The target was a VRR-NUC domain-containing protein, and the binder was a helical minibinder of 82 residues. The site was a stretch of the target's beta strands, together with an adjacent helix and the loops around them. All structures and binding effects here are model predictions, and experiments might show something different.

Target sequence: MGMRGQYKNKRDLNEPEIFAELRAYGLSVYSMDRPADALVGFMGRSYLVEVKGLKGKLTTPQETFLEGWKGDFTILRTVEDAASFARAVRAGGPVKFVEHRGVIS

Starting binder sequence: QKSSSYYANPEVVKGFVELLESVKDNPEFKQHAIRMVKPNFLYMLKNGNYDLVKELLKSLKKLKDKEISEFFSSLFKSHLSQ

Modelled complex:
Amino acid sequence: MGMRGQYKNKRDLNEPEIFAELRAYGLSVYSMDRPADALVGFMGRSYLVEVKGLKGKLTTPQETFLEGWKGDFTILRTVEDAASFARAVRAGGPVKFVEHRGVIS
Amino acid sequence: QKSSSYYANPEVVKGFVELLESVKDNPEFKQHAIRMVKPNFLYMLKNGNYDLVKELLKSLKKLKDKEISEFFSSLFKSHLSQ
Repeated sequence: MGMRGQYKNKRDLNEPEIFAELRAYGLSVYSMDRPADALVGFMGRSYLVEVKGLKGKLTTPQETFLEGWKGDFTILRTVEDAASFARAVRAGGPVKFVEHRGVIS
Repeated sequence: QKSSSYYANPEVVKGFVELLESVKDNPEFKQHAIRMVKPNFLYMLKNGNYDLVKELLKSLKKLKDKEISEFFSSLFKSHLSQ
């Protein structure tokens, strides 16, 4: 649950709020460093999530990963993005929201 | 560089290995990661990217996770049996 803002990582400041919102919708969220910020699960389906600030850009390694990635990859920038994403995931259909970079399967 | 050929660049599969490595010690997320990488692996097979597939399989063996290695090796073997 938590606000873990006491350490000085280069992770985006919105990440704890975004992950908390995803979990509040009942999604499983596993935080990681690479290749994205989190692996998100719901009802046997899986999604990669990257958190960026409002003007944040993908890094070169992230763009290289996406060249060959044939799964979902979604950039969330706000808590509202997280809520919209979580609702779409729970609905079970293709996820269409603010920013999607992968292939919708 | 992004034509229909995203192969030849080993960095393309590095992220697949990183994903599996990041989560393999959590049984639930390990299964999520396997399911996410599977279609990417099958796409490489469909397009005949066998050198890249073999490189990925070698890298996956370095994770020392029998389930991951056997799952993807069996997909390759099954494809070759077609």

The binder met this site mainly with its second and third helices. The second ran past the target's Phe65, Gly68 and Arg34 toward Tyr30, while the third lay across the target's Leu39, Ser46, Trp69 and Lys70. Each mutant carried one change to the binder, made on the best design so far and compared with it.

The first mutant changed Val12 to Leu, and was predicted to bind more tightly than the starting design. Valine had touched only the target's Gly68, whereas leucine also reached Phe65, probably burying more of that nonpolar ring. Nearby, the binder's Asn9 and Glu11 picked up contacts with the target's Thr64 and Pro61, although binder residues Ser22 and His32 lost some of theirs. Leu12 was carried forward.

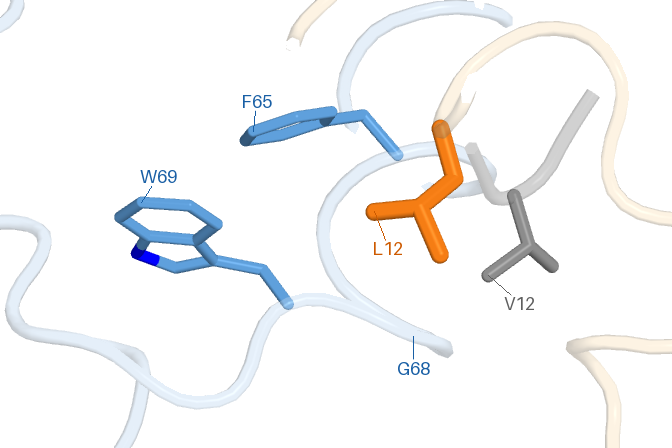
Val12 to Leu, with the old side chain in gray, the new one in orange and the target's Phe65, Gly68 and Trp69 in blue. In every panel, a dashed line is a polar contact in that particular model; only those that persist from model to model count as bonds in the text.

In the Glu18 to Gln mutant, the predicted bond with the target was stronger than in the best design so far. Glutamine gave up the salt bridge to the target's Arg34 but still rested against it. The binder's Ser22 and His32 recovered their lost contacts, including a hydrogen bond from Ser22 to the Arg34 backbone, and its Lys14 no longer sat close to the like charge of Arg34. Those adjustments may have outweighed the missing ion pair. Gln18 was kept.

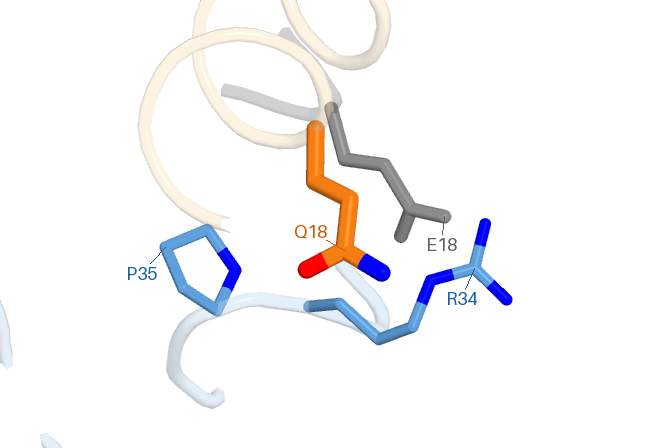
Glu18 to Gln, beside the target's Arg34 and Pro35.

With Leu12 to Lys, the modelled interface was far worse than that of the best design so far. By this point leucine lay against the target's Phe65, Gly68 and Trp69, while lysine only grazed Glu67. The binder's Asn9 and Glu11 lost contacts too. A charged side chain was probably a poor match for this largely aromatic patch, even with a glutamate nearby.

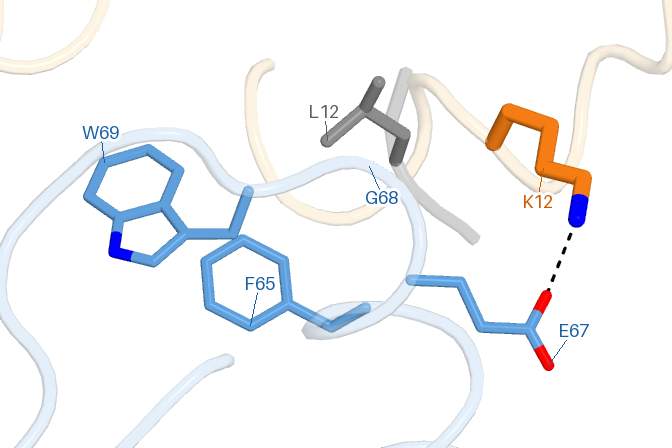
Leu12 to Lys, with the target's Phe65, Glu67, Gly68 and Trp69.

Relative to the best design so far, Leu12 to Met greatly weakened the predicted association. Methionine kept the contact with the target's Gly68 but missed both Phe65 and Trp69. Being hydrophobic was apparently not enough, and leucine's branched end may have fitted against the two rings in a way that a flexible, unbranched chain did not.

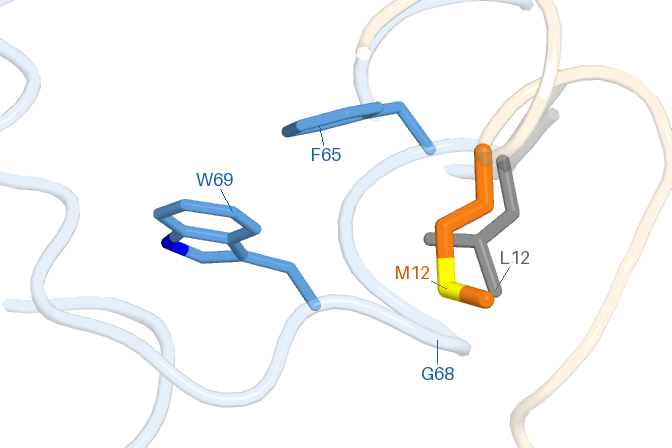
Leu12 to Met, near the target's Phe65, Gly68 and Trp69.

Changing Gln18 to Asp gave a binder predicted to be on par with the best design so far. Aspartate restored a salt bridge to the target's Arg34, but the binder's Lys14 again came close to that arginine, and its Ser22 lost the hydrogen bond to the Arg34 backbone. The gain and the losses may have cancelled. Neither acid at this position had outperformed the neutral amide, and Gln18 stayed.

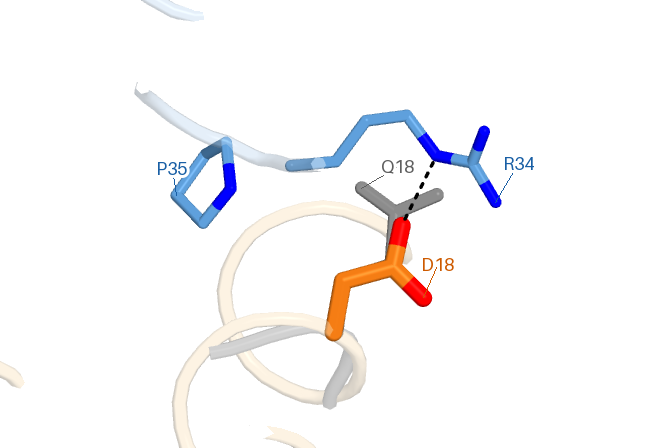
Gln18 to Asp, next to the target's Arg34 and Pro35.

In the Leu12 to Phe mutant, the computed bond with the target was weaker than in the best design so far. Phenylalanine touched the same three target residues as leucine, which may be why it cost less than lysine or methionine. The binder's Leu19, Val37 and Asn40 gained contacts, but its Glu11 came away from the target's Phe65 and its Phe16 from Trp69. The larger ring seemed to fit only by rearranging its neighbors.

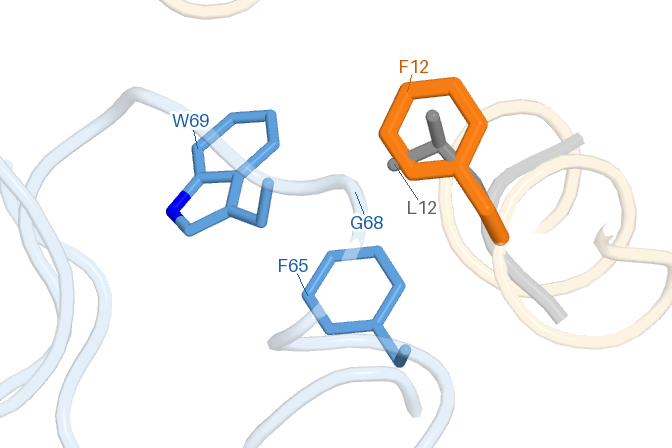
Leu12 to Phe, with the target's Phe65, Gly68 and Trp69.

For Phe29 to Tyr, the predicted interface was much poorer than that of the best design so far. Phenylalanine had sat on the target's strands, against Ser28, Val29, Tyr30 and Leu39. The mutant could not be placed on the target with confidence, so its contacts were unknown. One possibility is that the added hydroxyl had neither room nor a hydrogen bonding partner there.

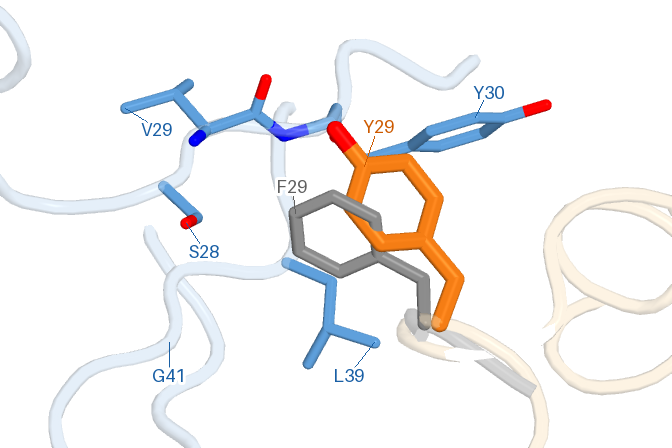
Phe29 to Tyr, overlaid on the earlier design's pose, with the target's Ser28, Val29, Tyr30, Leu39 and Gly41.

Compared with the best design so far, Leu12 to Gly sharply reduced the modelled association. Leucine's packing on the target's Phe65, Gly68 and Trp69 gave way to a faint brush with Thr64 and Phe65. The binder's Asn9 also let go of Thr64, and its Glu11 of Pro61. Removing the side chain probably left the patch uncovered, and glycine may have loosened the helix as well.

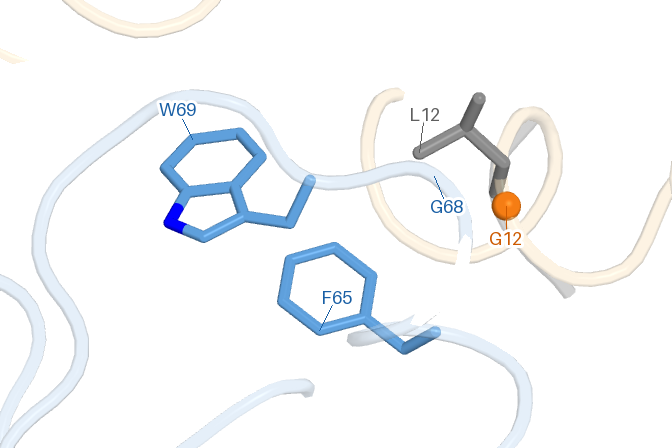
Leu12 to Gly, facing the target's Phe65, Gly68 and Trp69.

Tyr43 to Leu was expected to leave the binder about as tight as the best design so far. Both side chains leaned on the target's Lys70, and nothing else shifted. That suggested the tyrosine's ring and hydroxyl offered nothing that leucine could not match. The change was not kept.

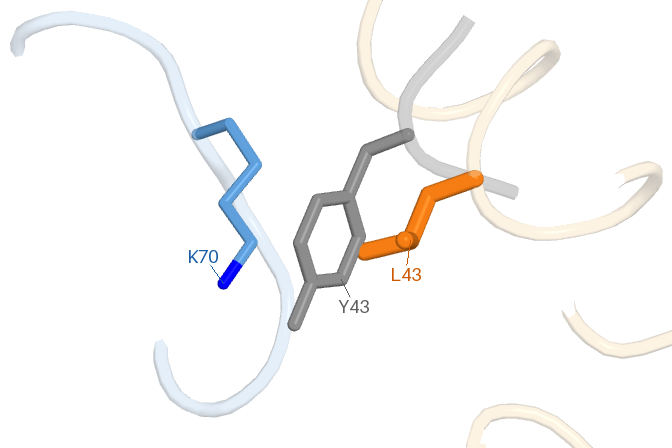
Tyr43 to Leu, beside the target's Lys70.

In the Phe16 to Met mutant, binding was predicted to be stronger than in the best design so far. Methionine lay against the target's Trp69 just as phenylalanine had, so the contacts did not explain the gain. A slimmer, more flexible side chain may simply have settled more easily beside the tryptophan. Met16 was carried forward.

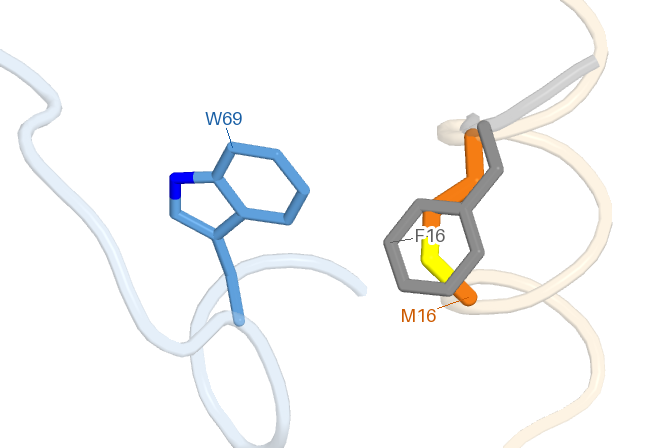
Phe16 to Met, next to the target's Trp69.

The interface computed for Met36 to Trp was far worse than that of the best design so far. Both residues touched the target's Leu39, Ser46, Tyr47, Leu48 and Trp69, so the identity of the partners gave no explanation. Methionine was already well surrounded, and a rigid double ring was plausibly too bulky for that space.

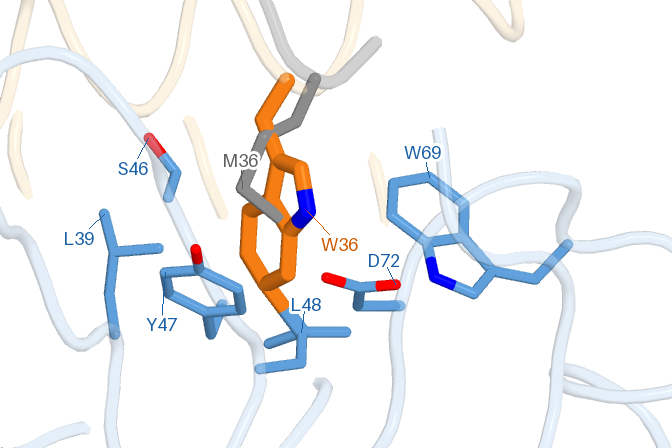
Met36 to Trp, among the target's Leu39, Ser46, Tyr47, Leu48, Trp69 and Asp72.

Relative to the best design so far, Asn40 to Ala weakened the expected association. Asparagine had packed against the target's Trp69 and Lys70 and made a hydrogen bond to the Lys70 backbone. Alanine kept only the packing on Lys70. The binder's Val37 came into contact with Trp69, but that apparently did not replace an amide able to pair with the backbone of the loop.

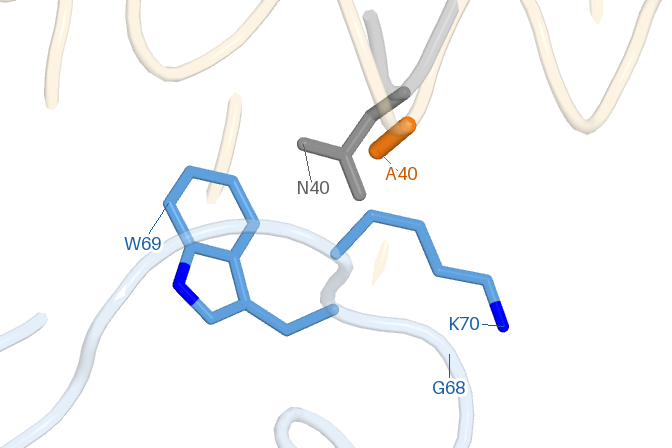
Asn40 to Ala, with the target's Gly68, Trp69 and Lys70.

With Asn9 to Tyr, the binder was predicted to be much looser than the best design so far. Asparagine, in the loop leading into the binder's second helix, had rested on the target's Thr64 and formed a hydrogen bond with its backbone. No reliable pose emerged for the mutant, which left the cause uncertain. Tyrosine may have been too large to make the same close polar contact.

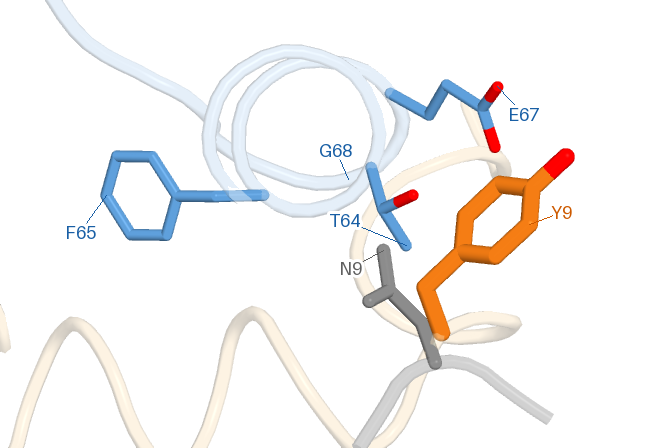
Asn9 to Tyr, overlaid on the earlier design's pose, with the target's Thr64, Phe65, Glu67 and Gly68.

In the Tyr43 to Asp mutant, the modelled bond with the target was stronger than in the best design so far. Aspartate still lay against the target's Lys70. No salt bridge appeared, but general charge attraction would fit with aspartate helping where leucine had made no difference. The binder's Pro39 also reached Lys70, its Leu19 reached Trp69, and its Asn40 added a hydrogen bond to the backbone of the target's Gly68. Meanwhile, binder residues Met16 and Met36 lost touch with Trp69 and Leu39, respectively. Asp43 was kept.

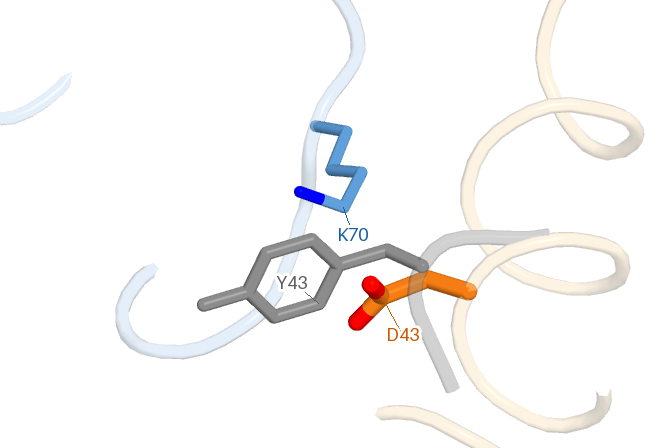
Tyr43 to Asp, beside the target's Lys70.

For Gly15 to Trp, the predicted interface was far inferior to that of the best design so far. Glycine had only skimmed the target's Pro35 and Phe65, whereas tryptophan pressed on both and on Gln62. The binder's Met36 regained the target's Leu39, but its Leu19 lost Trp69. The extra contact did not pay off, perhaps because the big side chain kept the helix from sitting close to the target.

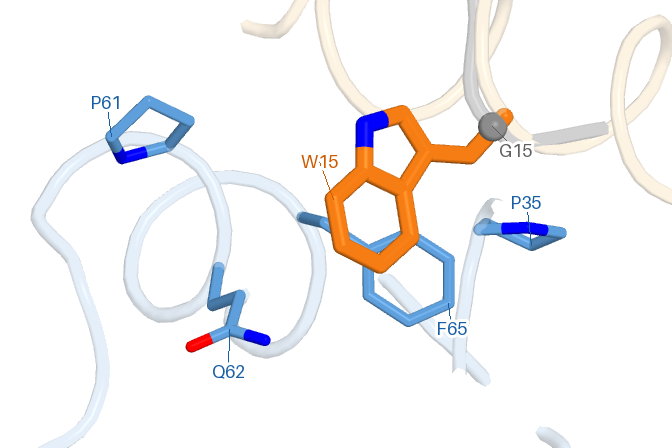
Gly15 to Trp, with the target's Pro35, Pro61, Gln62 and Phe65.

Against the best design so far, His32 to Tyr left the computed association about the same. Histidine had touched the target's Leu39, Gly41 and Ser46, with a hydrogen bond to Ser46. Tyrosine gave up Leu39 and that bond, but extended to Gly44 and Arg45 and made a hydrogen bond to the backbone of the target's Phe42. It looked like an even trade, and His32 stayed.

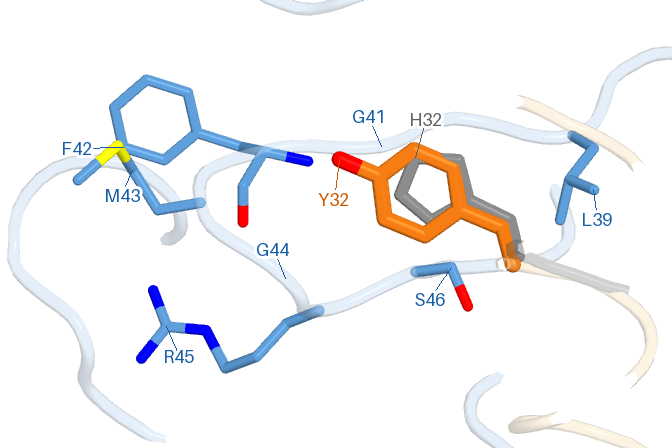
His32 to Tyr, near the target's Leu39, Gly41, Phe42, Gly44, Arg45 and Ser46.

The best design overall combined Val12 to Leu, Phe16 to Met, Glu18 to Gln and Tyr43 to Asp. It was predicted to bind far better than the starting design, and its interface was modelled with confidence.

Final binder sequence: QKSSSYYANPELVKGMVQLLESVKDNPEFKQHAIRMVKPNFLDMLKNGNYDLVKELLKSLKKLKDKEISEFFSSLFKSHLSQ

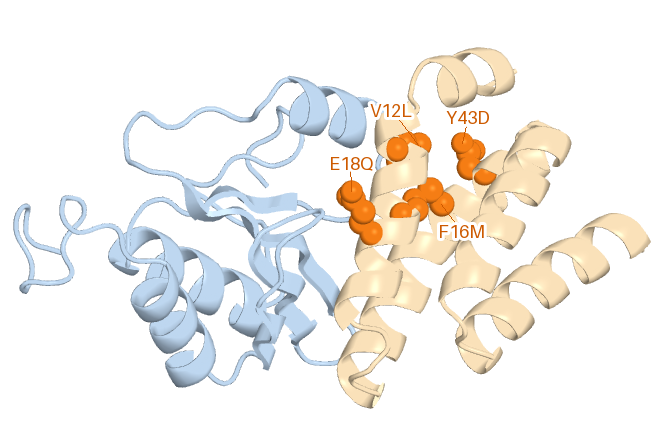
The whole final complex, with the target in pale blue, the binder in pale orange and the side chains that differ from the start as orange spheres.

For this target, the predictions favored closely fitted nonpolar side chains at the heart of the interface. Binder position 12 did best as leucine against the target's Phe65, Gly68 and Trp69. Phe29 covered the strands around the target's Tyr30 and Leu39, and Met36 sat among Ser46, Tyr47 and Trp69. The binder's Leu19, Ser22 and Val23 also lined the interface but were never varied. Methionine was preferred to phenylalanine at position 16, although it ended without a direct contact.

Around that core, the predictions favored asparagines at binder positions 9 and 40, where they made hydrogen bonds to the target's backbone, and aspartate at 43 beside the target's Lys70. Glutamine or aspartate served at 18 next to the target's Arg34, with no need for a salt bridge, and either histidine or tyrosine served at 32. The predictions argued against charge or a different shape at 12, an added hydroxyl at 29, trimming 40 to alanine, and large aromatic side chains at 9, 15 and 36.